Mutations in a minibinder against a DUF488 family protein

The target was a DUF488 family protein from the Bacteroidota/Chlorobiota group.

Target sequence: MNTVQIKRIYEPKDESDGFRILVDRLWPRGLKREEAKVDEWLKAVAPSTDLRKWFDHDPEKWEEFRQDYTFELRHCMSAVHDLIDKVKKHKKVTLLYAAQDEKYNHVVVLEKFINNLLQ

Starting binder sequence: MSEEIRRLKAEVVEVLRRILAVQEAIPEFQEAAEEVFNPDRKAALGRPEAWSAELVLHIVKQIRRREGLPEELIRLVDRLEELARRLEEAEAQ

Predicted structure:
Amino acid sequence: MNTVQIKRIYEPKDESDGFRILVDRLWPRGLKREEAKVDEWLKAVAPSTDLRKWFDHDPEKWEEFRQDYTFELRHCMSAVHDLIDKVKKHKKVTLLYAAQDEKYNHVVVLEKFINNLLQ
Amino acid sequence: MSEEIRRLKAEVVEVLRRILAVQEAIPEFQEAAEEVFNPDRKAALGRPEAWSAELVLHIVKQIRRREGLPEELIRLVDRLEELARRLEEAEAQ
């Protein structure tokens, strides 16, 4: 019933996006706060800086990244619960990210993690 | 919780405090240090029982991914790993 989707922040806002949450650690380059139309910036659920820099969207590191990021999510459950509460409160939530790599991207891991908790 | 586990966790916290202090003096590590010691983990420095061997080993792994670690930080991270391994053994008993 509650829907979570992922979307690149540089794509235009659409009314079907619902509640828009930025889940990157860093603010997107070249985008002003008022232009982004972000309802909430929840950077606490983003991968740690050390993990993000090491991973750098490298496909060869994807499996290790998924494991380490999932571990980080299990150890920041207060931030995860904040996100879950937003998903339960709003019928549609869109997780926003800046990276160009749509496959080797933390938001893919986060979306799956959240959906498993909502089941 | 055994007395050994309690002492090991107290030593872990003391080393973590030293790591935090060393990182604060290094501008290029400031962003990463603030994330490793996020508010939940900073609060946990007052509660040694909150630190599992698994969490500490994860922190060791992340710090070691950095380039240009000063010798003092390397020694502290090595000590932290040693304590975490002993904690892991003690927890398994």

All structures and effects on binding described here were predicted from computer models of the interface, and none was measured.

Mutant 1. Q62K, in helix 4 of the binder, was predicted to be harmful. The glutamine had rested against target D50; the lysine kept that contact and added a hydrogen bond to target S48 and a salt bridge to target E72. Binder E31 also gained a hydrogen bond to target T49. One helical turn from the mutation, however, binder H58 lost both its hydrogen bond and its packing with E72, which may have outweighed the gains. The starting design remained the parent.

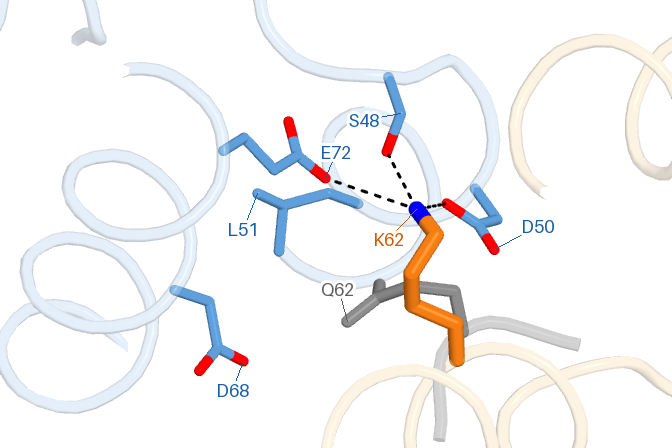
Q62K, with the old side chain in gray, the new one in orange, and target S48, D50, L51, D68 and E72 in blue. Here and below, any dashes link polar atoms that lie close in one sampled model; the text follows the consensus of the predictions, so the two can differ.

Mutant 2. H58F, also in helix 4, was expected to enhance affinity greatly. Phenylalanine lay against target D68, F71 and E72, as histidine had, but could not hydrogen-bond to E72. Binder Q62 took over that role and also bonded to target S48. A nonpolar ring probably suited the surface beside F71 better, while leaving the carboxylate to another partner. This mutant became the parent.

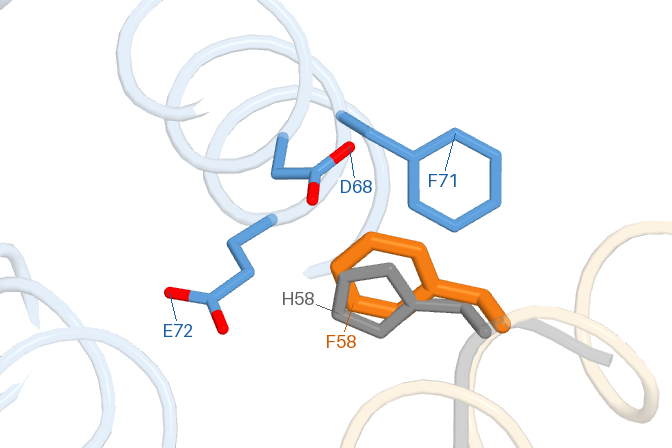
H58F beside target D68, F71 and E72.

Mutant 3. R41M in helix 3, combined with Q62K, was predicted to be helpful. Arginine had only grazed target H75, whereas methionine settled against it. Binder K62 retained the hydrogen bond to target S48 and made a salt bridge to target E72 where glutamine had made a hydrogen bond. New hydrogen bonds also reached the target backbone, from binder N38 to H75 and from binder D40 to M77 and S78. Lysine may have been easier to accommodate now that position 58 had no bond to E72 to lose, although its effect could not be separated from that of methionine. Both mutations were carried forward.

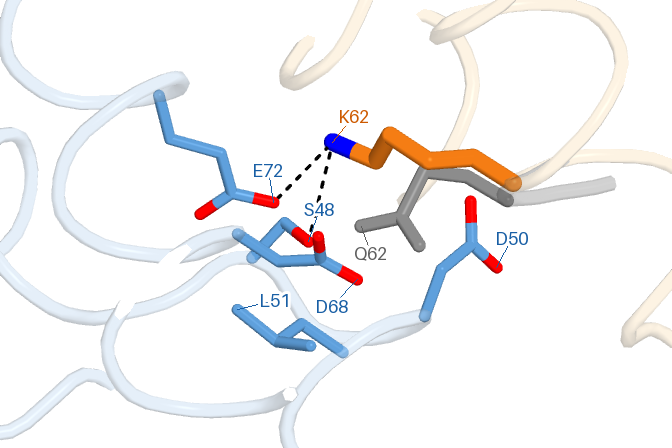
Q62K among target S48, D50, L51, D68 and E72.

Mutant 4. A large reduction in affinity was expected from E31H and E35R in helix 2, together with E54Q in helix 4. Binder E35 had formed a salt bridge with target R25 and hydrogen bonds with the side chain and backbone of target T49. Arginine, which carries the same charge as R25, kept only the packing against T49. Binder position 31 lost its marginal contacts, while Q54 still lay against target F71. The charge reversal at 35 seemed the likeliest cause, but it was not tested alone. The parent was retained.

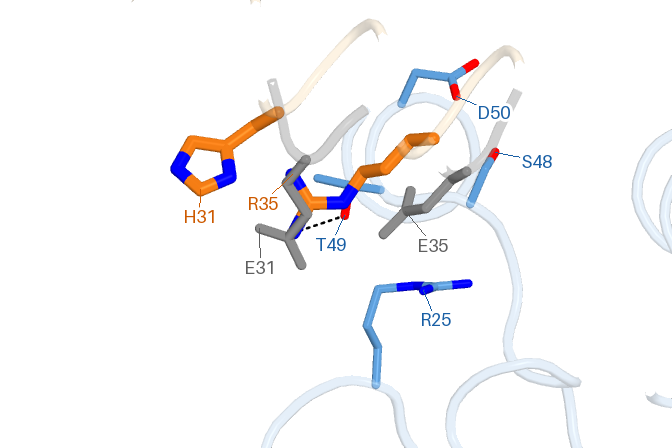
E35R and E31H near target R25, S48, T49 and D50.

Mutant 5. The combination of E54F, F58Y and R66Y was predicted to be harmless, with no clear benefit. Binder F54 only brushed target F71, against which the glutamate had packed. Binder Y58 preserved the ring contacts and added a hydrogen bond to target E72. In the loop after helix 4, Y66 still touched target D50 but could not form a salt bridge, and binder K62 paired with D50 instead. Binder R65 lost its salt bridge to target E64. Gains and losses may have cancelled, and the parent was unchanged.

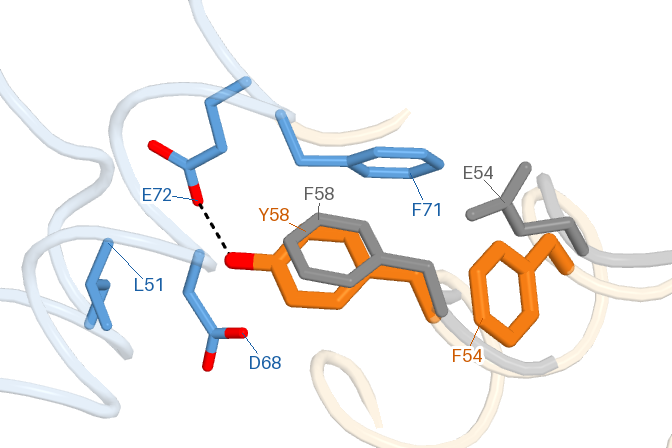
F58Y and E54F with target L51, D68, F71 and E72.

Mutant 6. D40S in helix 3 and K62M were together expected to reduce affinity. Binder D40 had touched target C76 and hydrogen-bonded to target M77 and S78; the shorter serine made no lasting contact. Binder N38 and M41 also lost their interactions with target H75. Methionine at 62 lay against target D50 but lacked lysine's polar links to target S48 and E72. Either set of losses could have explained the result, and neither mutation was kept.

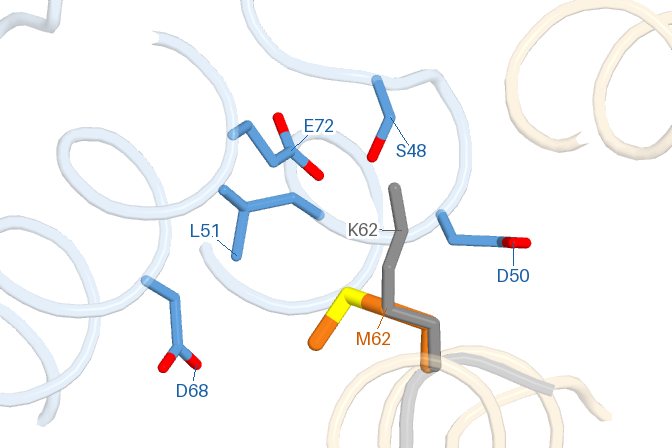
K62M with target S48, D50, L51, D68 and E72.

Mutant 7. L20K in helix 1, Q30R in helix 2 and the loop mutation R66N were expected to enhance affinity. Positions 20 and 30 had no persistent contact with the target before or after. Binder N66 gave up arginine's salt bridge to target D50 and scarcely reached that residue, while binder K62 gained packing and a salt bridge there. Less favorably, binder E35 came near the like charge of D50, and binder R65 lost its salt bridge to target E64. The contacts did not clearly explain the improvement. All three mutations passed into the new parent.

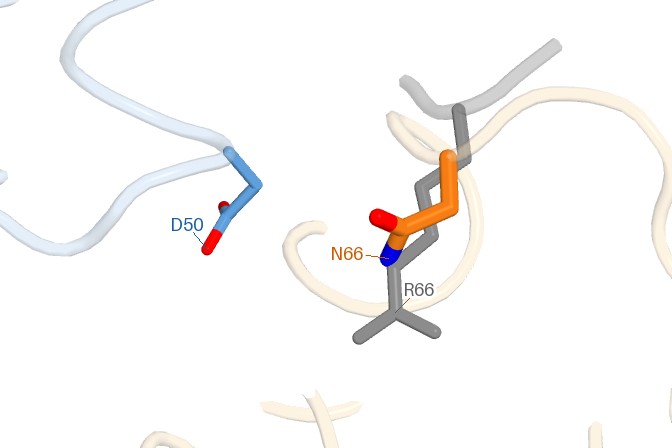
R66N beside target D50.

Mutant 8. E35W, F58K and K62T were predicted to be very harmful as a set. Tryptophan left the glutamate's site at target R25 and T49 and lay instead against target F71, E72 and H75. Binder K58 touched F71 and paired with target D68, but no longer packed against E72. Binder T62 lost lysine's polar bonds to target S48, D50 and E72. A new salt bridge from binder E34 to R25 apparently could not compensate for such widespread change, and the parent stood.

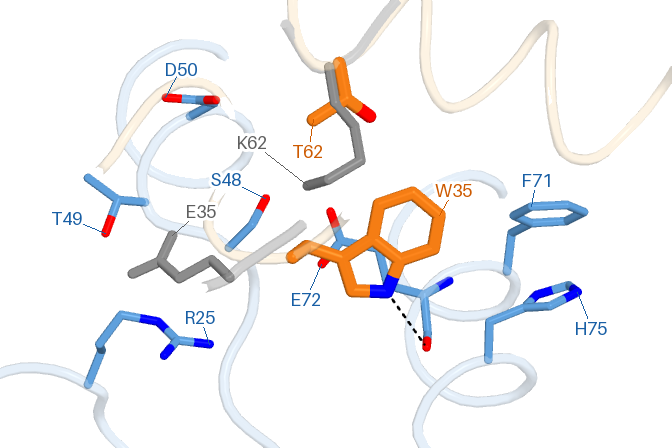
E35W and K62T with target R25, S48, T49, D50, F71, E72 and H75.

Mutant 9. With D40I, L55V and R65F, affinity was expected to fall sharply. In the parent, D40 had bonded to the target backbone, L55 in helix 4 had covered target F71 and H75, and R65 in the same helix had paired with target D50 and D68. The mutant could not be placed reliably on the target, so its contacts were unknown. Replacing well-paired charges with nonpolar groups was a plausible cause, as was shortening the leucine. The mutations were discarded.

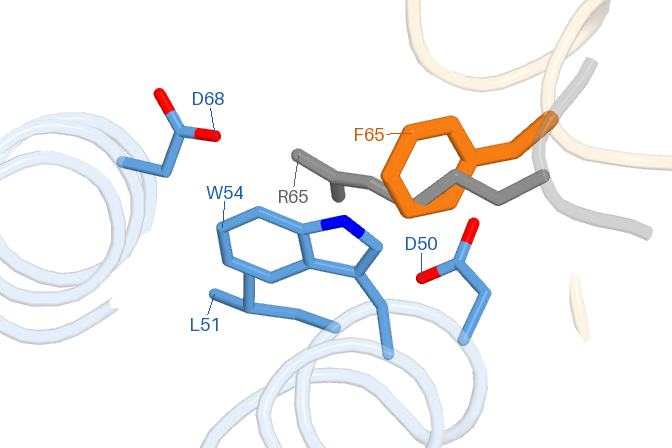
R65F with target D50, L51, W54 and D68.

Mutant 10. R65M alone was predicted to be very harmful. Arginine had stretched across target D50, L51 and W54 while forming salt bridges with target D50 and D68. Methionine retained only packing against D50, and binder K62 lost its own salt bridge to that residue. A long, flexible side chain was apparently insufficient at this acidic site without arginine's charged head. The parent kept R65.

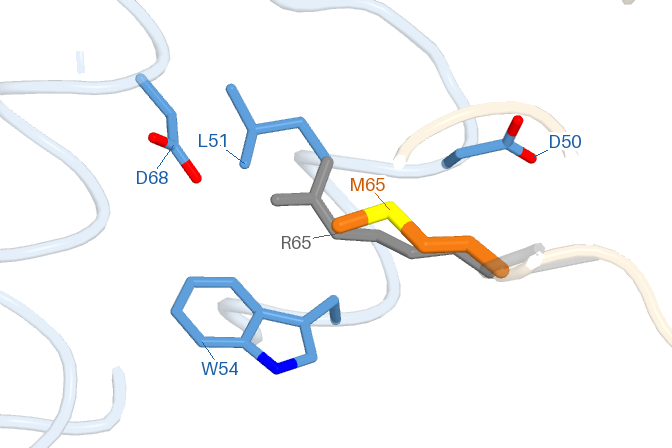
R65M near target D50, L51, W54 and D68.

Mutant 11. M41Y, E54F and F58K were expected to reduce affinity substantially. The parent's M41 had lain against target H75, and its E54 and F58 against target F71. No dependable arrangement of the mutant complex emerged, so new contacts could not explain the outcome. Loss of the ring at 58, shared with mutant 8, was a reasonable but unproven suspect. The parent was unchanged.

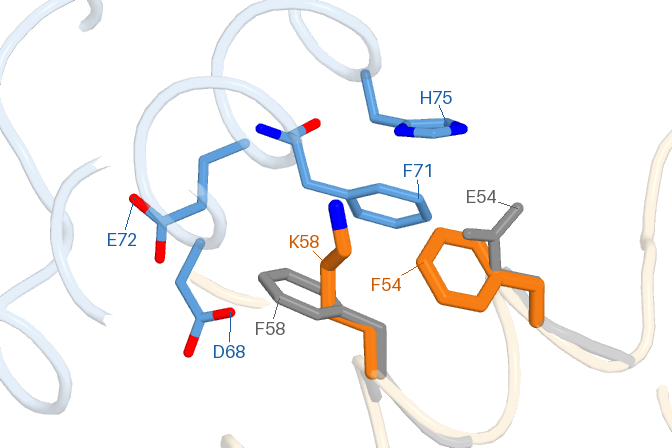
F58K and E54F, with the mutant superimposed on the parent's pose, beside target D68, F71, E72 and H75.

Mutant 12. The pair L55Q and R65K was predicted to do considerable harm. Binder Q55 stayed against target H75 and added a hydrogen bond to it, but lost leucine's contact with target F71. Binder K65 preserved the positive charge yet made only glancing contact with target D50, W54 and D68, without the former salt bridges. Arginine's reach and broad guanidinium group may therefore have mattered as well as its charge, although L55Q could also have contributed. Neither mutation was adopted.

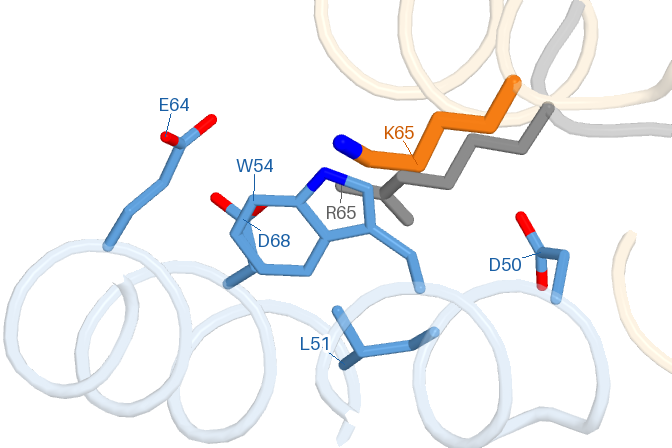
R65K among target D50, L51, W54, E64 and D68.

Mutant 13. For E31P, E54Q and K62N, the prediction was a large loss of affinity. Binder N62 kept the hydrogen bond to target S48 but, being short and neutral, lost the salt bridges to target D50 and E72. Binder R65 exchanged its salt bridge with D50 for one with target E64. Binder Q54 still touched target F71, while proline at 31 removed a faint contact with target T49 and may have strained helix 2. Poorer charge pairing was one likely contributor, and the parent was retained.

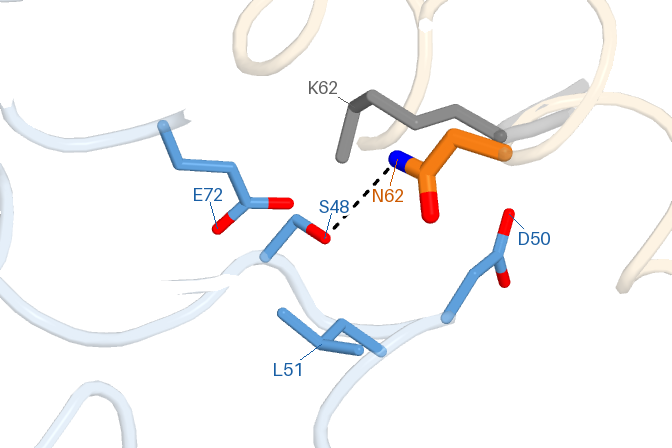
K62N with target S48, D50, L51 and E72.

Mutant 14. R65D was expected to reduce affinity severely. Aspartate still touched target D50, but now set one negative charge beside another. Arginine's salt bridges and its contacts with target L51 and W54 disappeared, and binder K62 no longer packed against D50. Since neutral methionine had also fared badly here, repulsion probably only compounded the loss of arginine's interactions. The mutation was not carried forward.

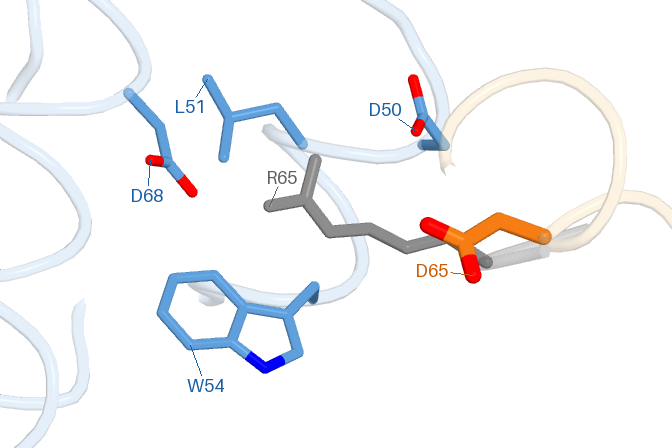
R65D beside target D50, L51, W54 and D68.

Mutant 15. L55D, F58Y and K62L, all in helix 4, were predicted to be highly harmful. Binder D55 hydrogen-bonded to target H75 but left target F71, and binder N38 and M41 lost their interactions with H75. Binder L62 lay against target D50 and L51 without lysine's hydrogen bond or salt bridges. Binder Y58 kept the ring contacts and bonded to target E72, as in mutant 5, so suspicion fell mainly on the other two mutations. The parent stayed in place.

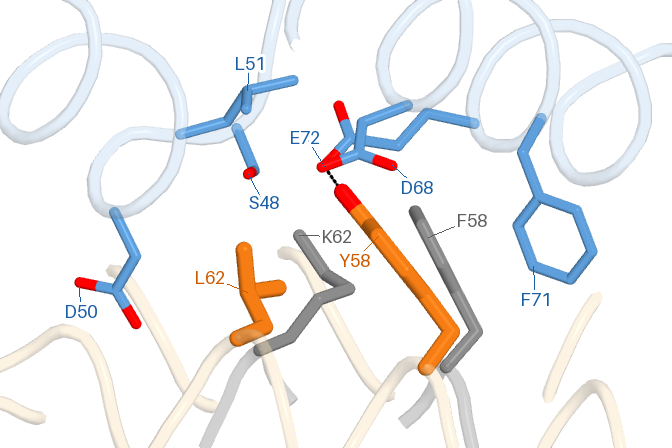
F58Y and K62L with target S48, D50, L51, D68, F71 and E72.

Mutant 16. E35N, together with N38T in the loop after helix 2, was expected to reduce affinity greatly. Binder N35 touched target S48 and kept a hydrogen bond to the backbone of target T49, but lost the bond to the T49 side chain and the salt bridge to target R25. Binder T38 lost asparagine's hydrogen bond to the backbone of target H75. New contacts between binder E31 and T49 apparently did not make up the difference, and both mutations were set aside.

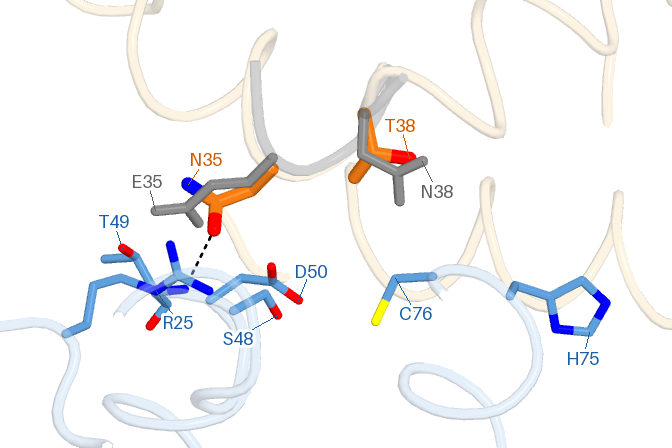
E35N and N38T near target R25, S48, T49, D50, H75 and C76.

The best design was mutant 7, which carried L20K, Q30R, R41M, H58F, Q62K and R66N. Its interface was modelled with confidence, and it was predicted to bind far better than the starting design.

Final binder sequence: MSEEIRRLKAEVVEVLRRIKAVQEAIPEFREAAEEVFNPDMKAALGRPEAWSAELVLFIVKKIRRNEGLPEELIRLVDRLEELARRLEEAEAQ

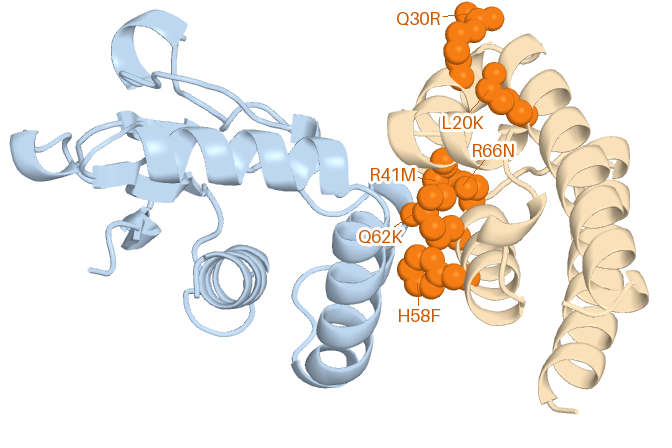
The whole final complex, with the target in pale blue, the binder in pale orange and the side chains that differ from the start as orange spheres.

Against this target, the predictions favored a binder whose helix 4 combined positive charge with nonpolar packing. Binder K61, K62 and R65 faced the acidic surface formed by target D50, E64, D68 and E72. The clearest preferences, each supported by single mutations, were for arginine at 65 and for phenylalanine over histidine at 58. Lysine at 62 depended on its setting, being disfavored in the H58 starting design but part of an improvement alongside F58 and M41. Binder L55 and M41 extended the nonpolar contact over target F71 and H75.

On either side, the favored designs kept polar anchors: binder E35 for target R25 and T49, and binder N38 and D40 for the target backbone at H75, M77 and S78. Binder position 66 did not need its charge. The predictions argued against replacing R65 and, on the less direct evidence of combined mutations, against removing the carboxylates at 35 and 40, making 55 polar, putting lysine at 58, or exchanging the established K62 for a neutral side chain.